# Swaps in a nanobody designed against a halobacterial output domain-containing protein

The target is the halobacterial output domain-containing protein from Halobacterium bonnevillei.

Target sequence: MHDTSLDGLDFVERRNGSAIFDWRVTDGPSAGVAIPTAVATVLDTDAVSLPPLARTIDPEQLHTLLVEGADVRITFSYQGCEVVVDAVGRLRVVE

Starting nanobody, numbered sequentially along the chain: QVQLQESGGGLVQAGSSLRLACAATGSLFRIQTMGWYRQAPGKQRGMVAIISSGGSTNYADSVKGRFTISRDNAKNTVYLQMNSLKPEDTATYYCHARLSQPGVLIGGFVEYWGQGTQVTVSS

Predicted complex (target, then binder):
């Protein structure tokens, strides 16, 4: 596991190619930084080597759904991983 | 942006019927499924019944033949008719919706939950 010492994105646990992170959506890293960082951790690679998140999902619209929605969960595919994120900042990456 | 409002819960005797309703409001874009989940104290939330936009239904084994889900597409409302209620059906019932949303590309979806409505079935 790579060290994900990114302020506002904390690794919680990893199981069978699935990883759980706590992400501070409102005052932590942007979606365009946090999500590629989490996916890179799961894929055991550097985040800078991944395509920008914006080629997969609009990061501003994602952020709006998360901060303005109550009890919302968003699921999408990015770099062969399933990414699941909810309004409280639970970020799950499933390989 | 999307709100799910449940109604129809209450306290009833075993063998009685109840009808739950869930109305979806807000920025509704291409609802894929709607349905009901329930959670009793100390248990995990489990599927009860779901209905797709095309009308296909799926039920938990424990409720088959007793519960019927239906949908009013014009009102974006789903109903759960619960007949022959048992004390084991006592739970908080949550409405769930899965939608396609703008800004989520192919293969993505957004899920919403209601706040829940209590169903209590006494002996």
């Amino acid at each position: 596991m790579h060290d994900t010492s990114l302020d506002g994105l904390d690794f919680v646990e990893r199981r069978n190619g699935s990883a759980i992170f706590d992400w501070r959506v409102t005052d932590g890293p942007s979606a365009g930084v946090a999500i590629p960082t989490a996916v890179a951790t799961v894929l055991d690679t550097d985040a800078v080597s991944l395509p920008p998140l914006a080629r997969t999902i609009d990061p501003e619209q994602l952020h709006t759904l998360l901060v303005e929605g109550a009890d919302v969960r968003i699921t999408f595919s990015y770099q062969g991983c399933e990414v699941v994120v909810d309004a409280v900042g639970r970020l799950r990456v499933v390989e | 942006q999307v709100q799910l409002q449940e109604s129809g819960g209450g306290l009833v005797q075993a063998g009685s019927s109840l009808r739950l309703a869930c109305a979806a409001t807000g920025s509704l874009f291409r609802i894929q499924t709607m349905g009901w989940y329930r959670q009793a104290p100390g248990k995990q939330r489990g599927m009860v019944a779901i209905i797709s936009s095309g009308g296909s239904t799926n039920y938990a084994d424990s409720v088959k033949g007793r519960f019927t889900i239906s949908r009013d597409n014009a009102k974006n409302t789903v109903y759960l008719q619960m007949n022959s209620l048992k004390p084991e059906d006592t739970a908080t019932y949550y409405c769930h919706a899965r939608l396609s949303q703008p800004g989520v590309l192919i293969g993505g979806f957004v899920e919403y939950w209601g706040q829940g409505t209590q169903v209590t079935v006494s002996s």

All structures and binding effects described here, however plausible, are computed predictions and have not been measured.

## Trial 1: P102R and G108K

With P102R and G108K in CDR3, the nanobody is predicted to bind far more weakly than the starting design. Originally, Pro102 only grazes target Gln61, and Gly108 lies lightly against target Thr75 and Phe76. The variant has no reliable placement. Replacing a rigid proline and a flexible glycine with long cationic residues may alter the shape of the loop.

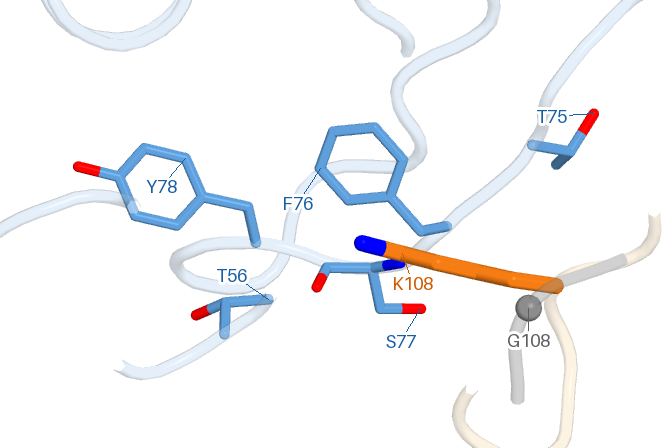
G108K, overlaid on the earlier pose near target Thr75, Phe76 and Ser77, with the old side chain in gray, the new one in orange and target residues in blue. Each close-up shows one of several predicted models, with close polar atoms joined by dashes; the discussion ignores those that don't recur across predictions.

## Trial 2: V104Y and L105R

The CDR3 swaps V104Y and L105R give a large predicted loss. Val104 rests against target Ile57, while Leu105 skims target Arg55 and Thr56. No dependable complex emerges after the swaps. Tyrosine may be too bulky beside Ile57, or the new arginine may be repelled by Arg55. The starting design remains the parent sequence, on which the next swaps are made.

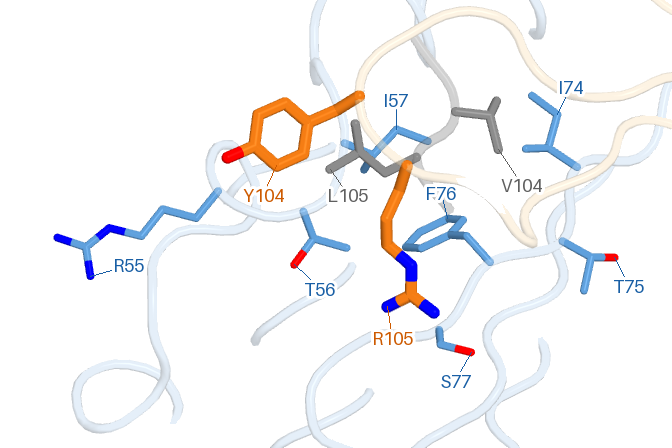
V104Y and L105R on the earlier pose, beside target Arg55, Thr56 and Ile57.

## Trial 3: T33S and V104I

T33S and V104I together are predicted to improve binding. Position 33, in CDR1, makes no lasting target contact with either side chain. Whereas Val104 meets only target Ile57, Ile104 also reaches Gln61 and Leu65 and forms a backbone hydrogen bond with Asp58. Its extra carbon plausibly fills this largely nonpolar patch better, although neither swap is tested alone. Both enter the parent sequence.

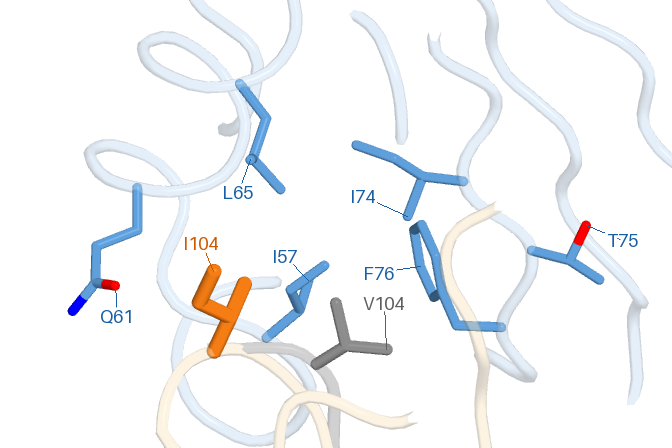
V104I among target Ile57, Gln61 and Leu65.

## Trial 4: I104R and F109L

The variant carrying I104R and F109L comes out far behind in the prediction. In the parent sequence, Ile104 occupies the target's Ile57 and Leu65 patch, and Phe109, also in CDR3, lies against target Thr75 and hydrogen-bonds to its backbone. The variant cannot be placed with confidence. Burying arginine's charge among nonpolar side chains is a likely cost.

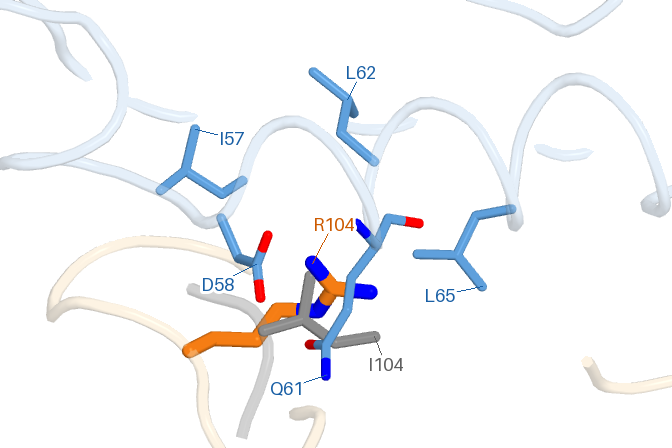
I104R with target Ile57, Asp58, Gln61 and Leu65.

## Trial 5: F109Q and V110W

F109Q with V110W is predicted to impair binding severely. Phe109 and Val110 lie along a target strand, against Thr75 and Ile74 respectively, and no clear binding mode survives their replacement. Glutamine gives up the aromatic surface, while tryptophan may be too large for the space that valine fills.

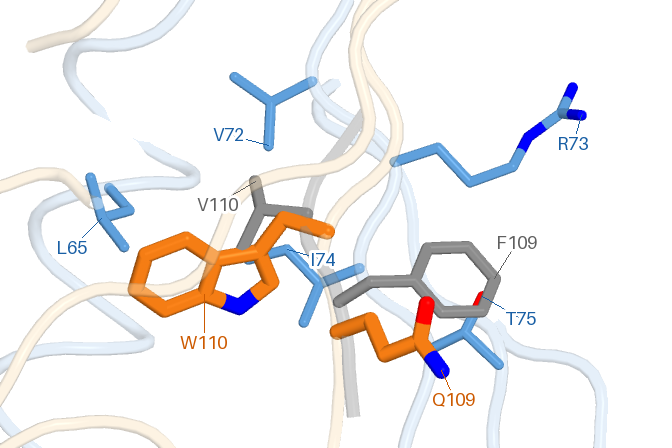
F109Q and V110W alongside target Leu65, Ile74 and Thr75.

## Trial 6: I104L and V110N

By the model, I104L and V110N make the nanobody much less likely to bind. Ile104 normally contacts target Ile57, Gln61 and Leu65, and Val110 contacts target Ile74, but the variant's position is uncertain. Leucine keeps the nonpolar character with different branching. Polar asparagine beside Ile74 seems the greater liability, though the two effects cannot be separated.

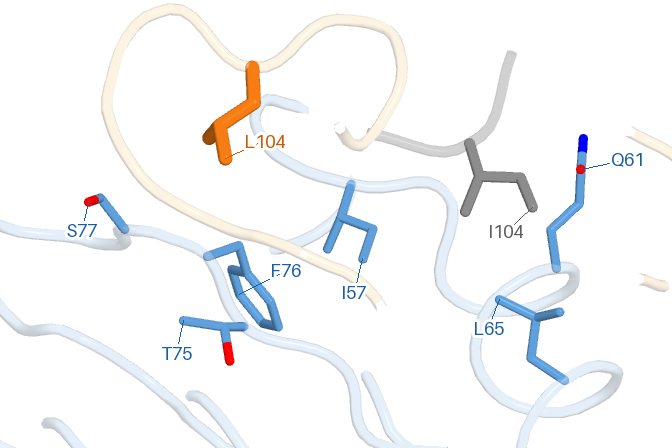
I104L on the earlier pose, near target Ile57, Gln61 and Leu65.

## Trial 7: G108L and Y112P

A large predicted loss follows G108L and Y112P. Gly108 brushes target Thr75 and Phe76, and Tyr112, at the end of CDR3, leans on target Val72. No trustworthy arrangement is found for the variant. Proline removes both the ring and a backbone NH, which could distort the segment that pairs with the target strand.

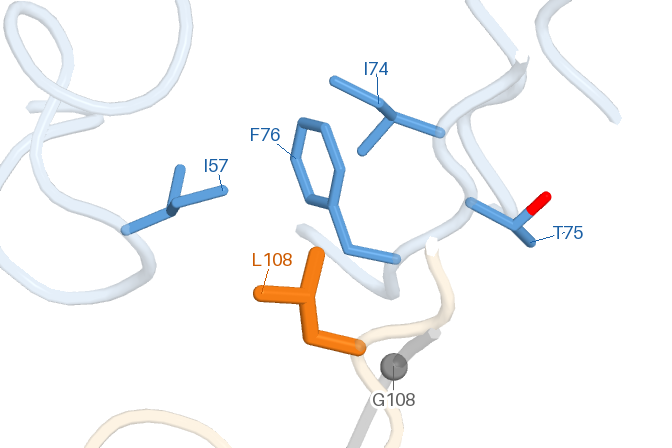
G108L facing target Ile57, Ile74, Thr75 and Phe76.

## Trial 8: G108F and F109L

With G108F and F109L, the nanobody is predicted to bind more weakly. Phe108 reaches much further than glycine, touching target Ile57, Gln61, Leu65, Ile74 and Phe76. Leu109 preserves the packing and backbone hydrogen bond with target Thr75.

Binder Ile104, however, loses target Gln61 and Leu65 and exchanges its hydrogen bond with Asp58 for simple packing, while binder Leu105 gains contact with target Thr56. The new ring appears to compete with Ile104 for the same surface. Because Leu109 permits a defined complex here, I104R becomes the stronger suspect in trial 4.

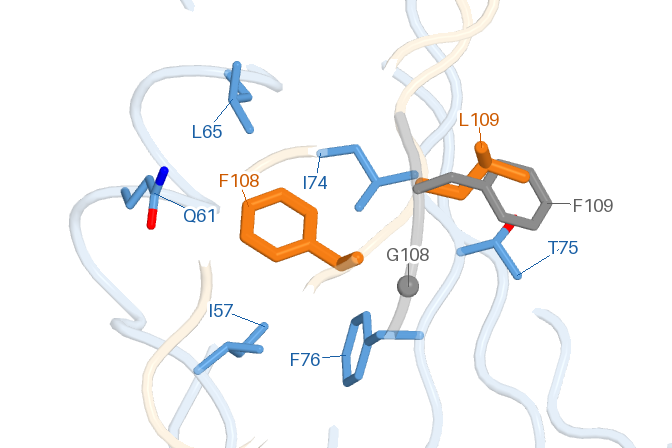
G108F and F109L with target Ile57, Gln61, Leu65 and Thr75.

## Trial 9: I104V and F109R

Combining I104V with F109R is predicted to weaken binding greatly. The variant has no settled position in which to trace the former contacts with target Ile57 and Thr75. Valine at 104 supports an interface in the starting design, so suspicion falls mainly on Arg109, a flexible, charged substitute for the ring beside Thr75.

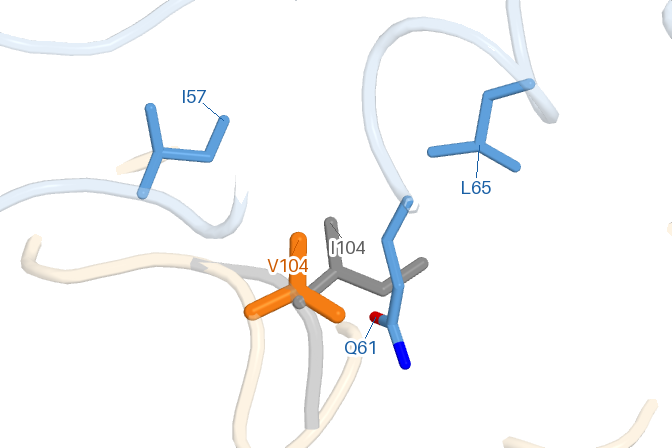
I104V next to target Ile57, Gln61 and Leu65.

## Trial 10: I104M and F109S

I104M and F109S leave the design far behind the parent sequence in the prediction. No reliable complex is obtained. Methionine is more flexible than isoleucine and may fit less snugly against target Ile57 and Leu65, while serine offers little to replace phenylalanine's cover of target Thr75.

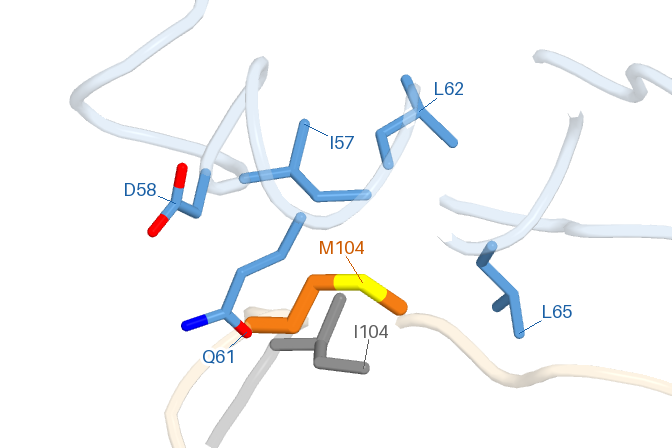
I104M amid target Ile57, Asp58, Gln61 and Leu65.

## Trial 11: F109W and E111Y

The pair F109W and E111Y brings a steep predicted loss. In the parent sequence, Glu111 of CDR3 engages target Arg73 through packing, a backbone hydrogen bond and a salt bridge. The variant's contacts cannot be assigned, but neutral tyrosine cannot supply that charge pairing. Tryptophan may also fit less well than phenylalanine over target Thr75.

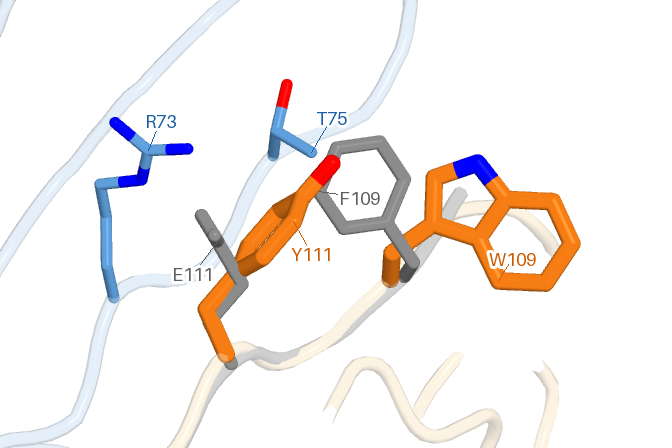
F109W and E111Y opposite target Arg73 and Thr75.

## Trial 12: G54D and F109N

After G54D and F109N, binding is much less likely by the model. Gly54, in CDR2, has no persistent target contact, whereas Phe109 sits directly on target Thr75. The variant lacks a convincing placement. Exchanging the ring for a small polar amide is the simpler explanation, although an indirect effect of the new aspartate remains possible.

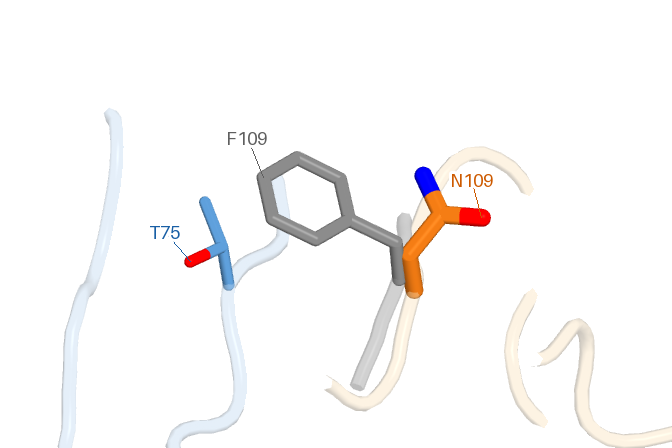
F109N beside target Thr75.

## Trial 13: I104R and G108E

I104R and G108E are predicted to impair binding sharply. Both put charges near nonpolar target surface, around Ile57 and Leu65 for position 104 and by Phe76 for position 108. The complex becomes poorly defined, perhaps because these groups would have to shed water without gaining a suitable partner on the target.

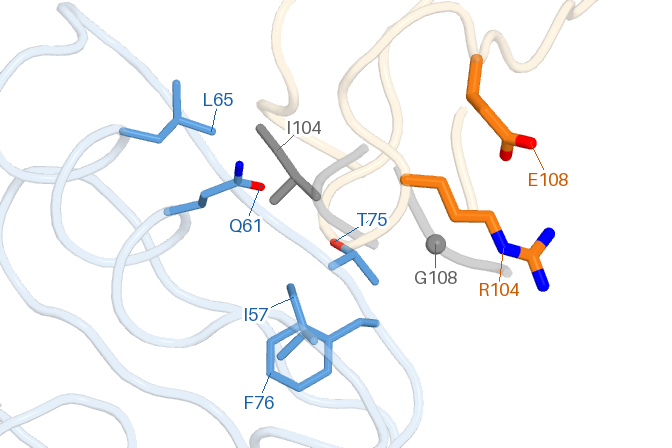
I104R and G108E near target Ile57, Leu65 and Phe76.

## Trial 14: R98K and L105I

The CDR3 swaps R98K and L105I yield a predicted gain. Neither arginine nor lysine at 98 holds a steady target contact. Leu105 touches target Ile57 in the parent sequence, and Ile105 keeps that contact while adding target Ile74, possibly because its branching suits the space between them. Elsewhere, binder framework residue Arg45 gains a salt bridge with target Asp71. Either swap may contribute, and both are carried forward.

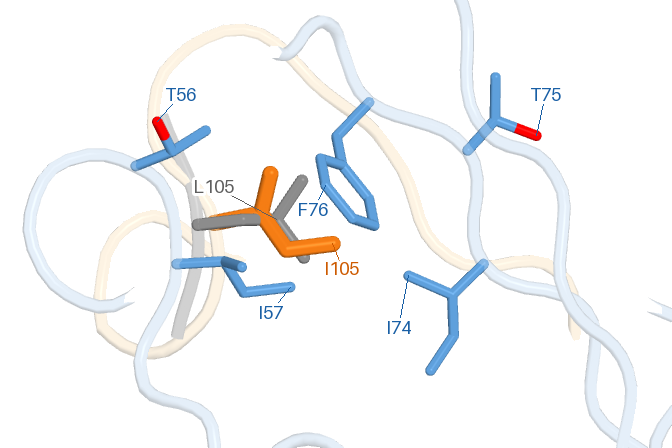
L105I with target Thr56, Ile57 and Ile74.

## Trial 15: E111S and Y112M

With E111S and Y112M, the design is predicted to bind far more weakly. In the parent sequence, Glu111 pairs with target Arg73, and Tyr112 rests on target Leu65 and Val72. The variant cannot be positioned reliably. Serine forfeits the charge and methionine the flat ring. As in trial 11, the result is consistent with an important salt bridge but does not isolate it.

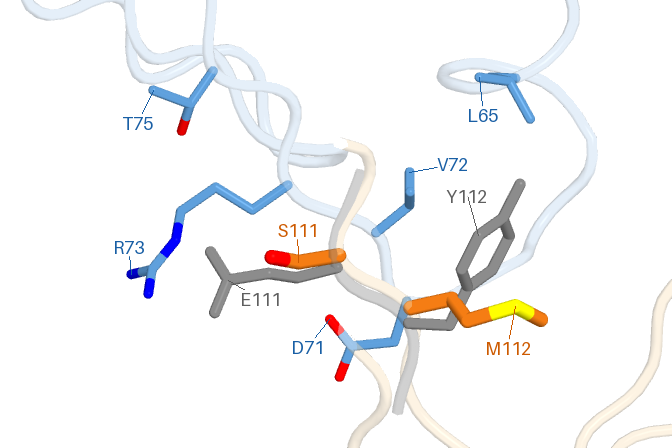
E111S and Y112M on the earlier pose, by target Leu65, Val72 and Arg73.

## Trial 16: I104Y and G108E

I104Y plus G108E produces a heavy predicted loss. Ile104's fit against target Ile57, Gln61 and Leu65 gives way to an unresolved interface. Tyrosine may crowd this patch, and glutamate may be poorly accommodated near target Phe76. Each swap also appears in an earlier losing pair, but never alone.

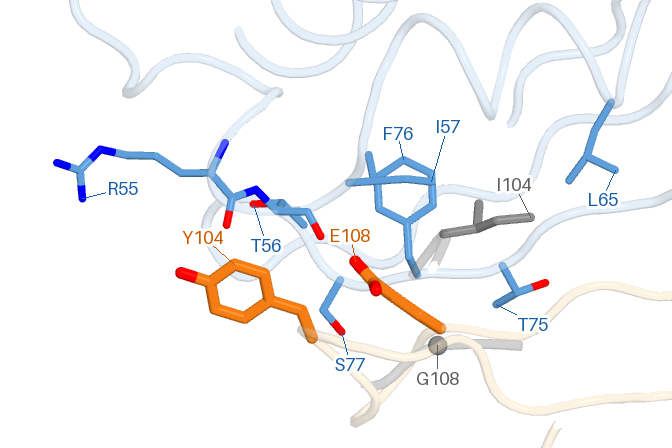
I104Y and G108E on the earlier pose, among target Ile57, Leu65 and Phe76.

## Trial 17: G103Y and I105T

G103Y and I105T give a nanobody that is predicted to bind more tightly. Gly103 only grazes target Gln61, whereas Tyr103 lies against the helical residues Gln61 and Leu65 and makes a backbone hydrogen bond with target Asp58. Binder Ile104 relinquishes Gln61 and Leu65.

Position 105 shifts from target Ile57 and Ile74 to Thr56. Thr105 packs against that residue and hydrogen-bonds to its backbone through both main chain and hydroxyl. An aromatic ring thus takes over part of Ile104's surface, as in trial 8, but here new hydrogen bonds accompany it, which may explain the difference. Both swaps join the parent sequence.

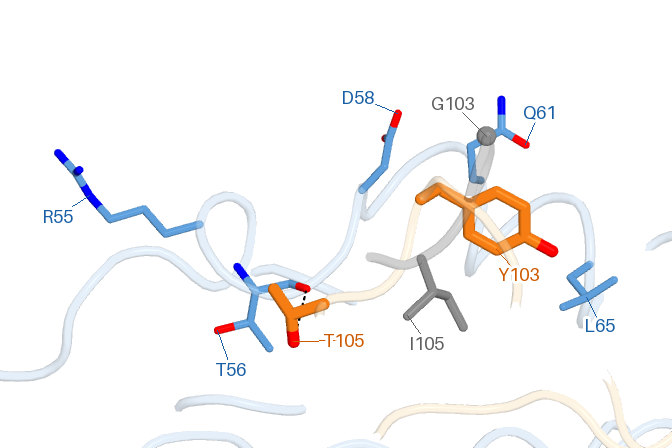
G103Y and I105T near target Thr56, Asp58, Gln61 and Leu65, with the old binder laid onto the new pose.

## Trial 18: Y103S and T105Y

The Y103S and T105Y variant comes out behind in the prediction. Ser103 retains the bond to target Asp58 and the contact with Gln61 but no longer reaches Leu65, which binder Val110 also loses. Tyr105 spreads over target Arg55, Thr56 and Ile57 and keeps the main-chain bond to Thr56, but lacks the one from threonine's hydroxyl. Its broader contact apparently does not offset these losses.

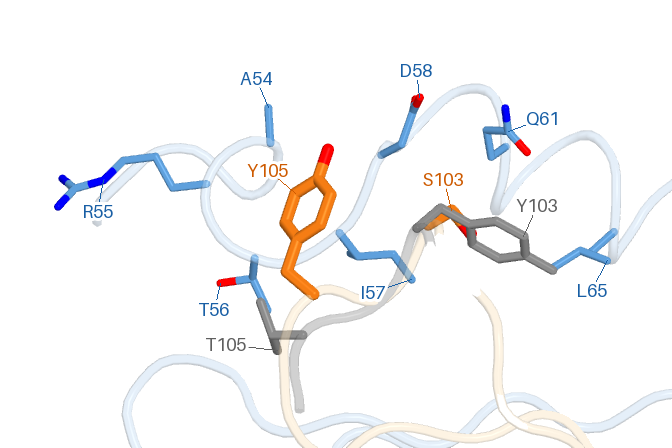
Y103S and T105Y with target Arg55, Thr56, Gln61 and Leu65.

## Trial 19: Y103K and G108Y

Y103K together with G108Y makes binding far less likely, by the model. Tyr103 covers target Gln61 and Leu65 in the parent sequence, with Gly108 just reaching target Thr75 and Phe76. No credible complex is found for the variant. Lysine may cover Leu65 poorly, and a ring at 108 may crowd the loop. Neither swap is kept.

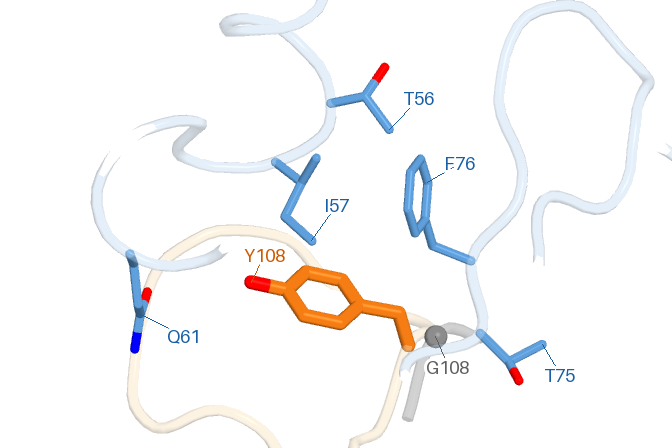
G108Y near target Ile57, Gln61, Thr75 and Phe76.

## The design with T33S, R98K, G103Y, V104I and L105T

The best design overall comes from trial 17 and is predicted to bind far more tightly than the starting nanobody, with a confidently modelled interface.

Final sequence: QVQLQESGGGLVQAGSSLRLACAATGSLFRIQSMGWYRQAPGKQRGMVAIISSGGSTNYADSVKGRFTISRDNAKNTVYLQMNSLKPEDTATYYCHAKLSQPYITIGGFVEYWGQGTQVTVSS

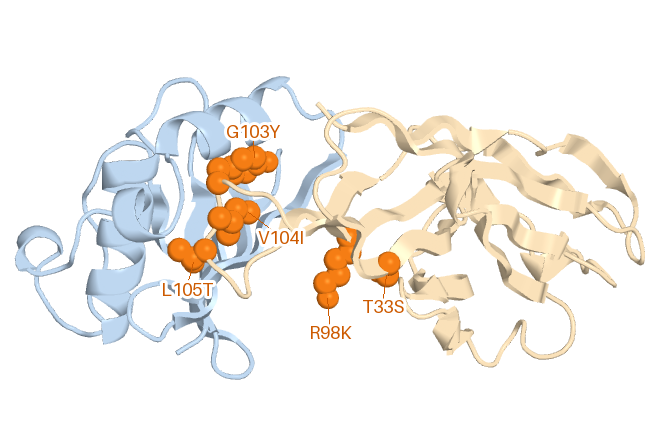
The whole final complex, with the target in pale blue, the binder in pale orange and side chains that differ from the start as orange spheres.

The predictions favor a binder that pairs its backbone with the target strand from Asp71 to Thr75. Along it, binder Phe109 covers Thr75, a compact nonpolar Val110 meets Ile74 and nearby Leu65, an acidic Glu111 pairs with Arg73, and an aromatic Tyr112 rests on Val72 and Leu65. In the binder's framework, Trp113 extends the backbone pairing to target Asp71, and Arg45 complements that residue's charge.

Over the neighboring helices and loop, the favored combination is an aromatic ring at binder position 103 against target Gln61 and Leu65, a branched aliphatic residue at 104 against target Ile57, and a small hydrogen-bonding threonine at 105 against target Thr56. Glycine remains the preferred residue at 108.

The predictions disfavor charge or large rings at 104, bulky or charged residues at 108, and all the tested replacements from 109 to 112. Because every trial pairs two swaps, these preferences at single positions are inferences. Together, they point to keeping the strand-pairing segment intact while refining the fit of binder residues 103 to 105.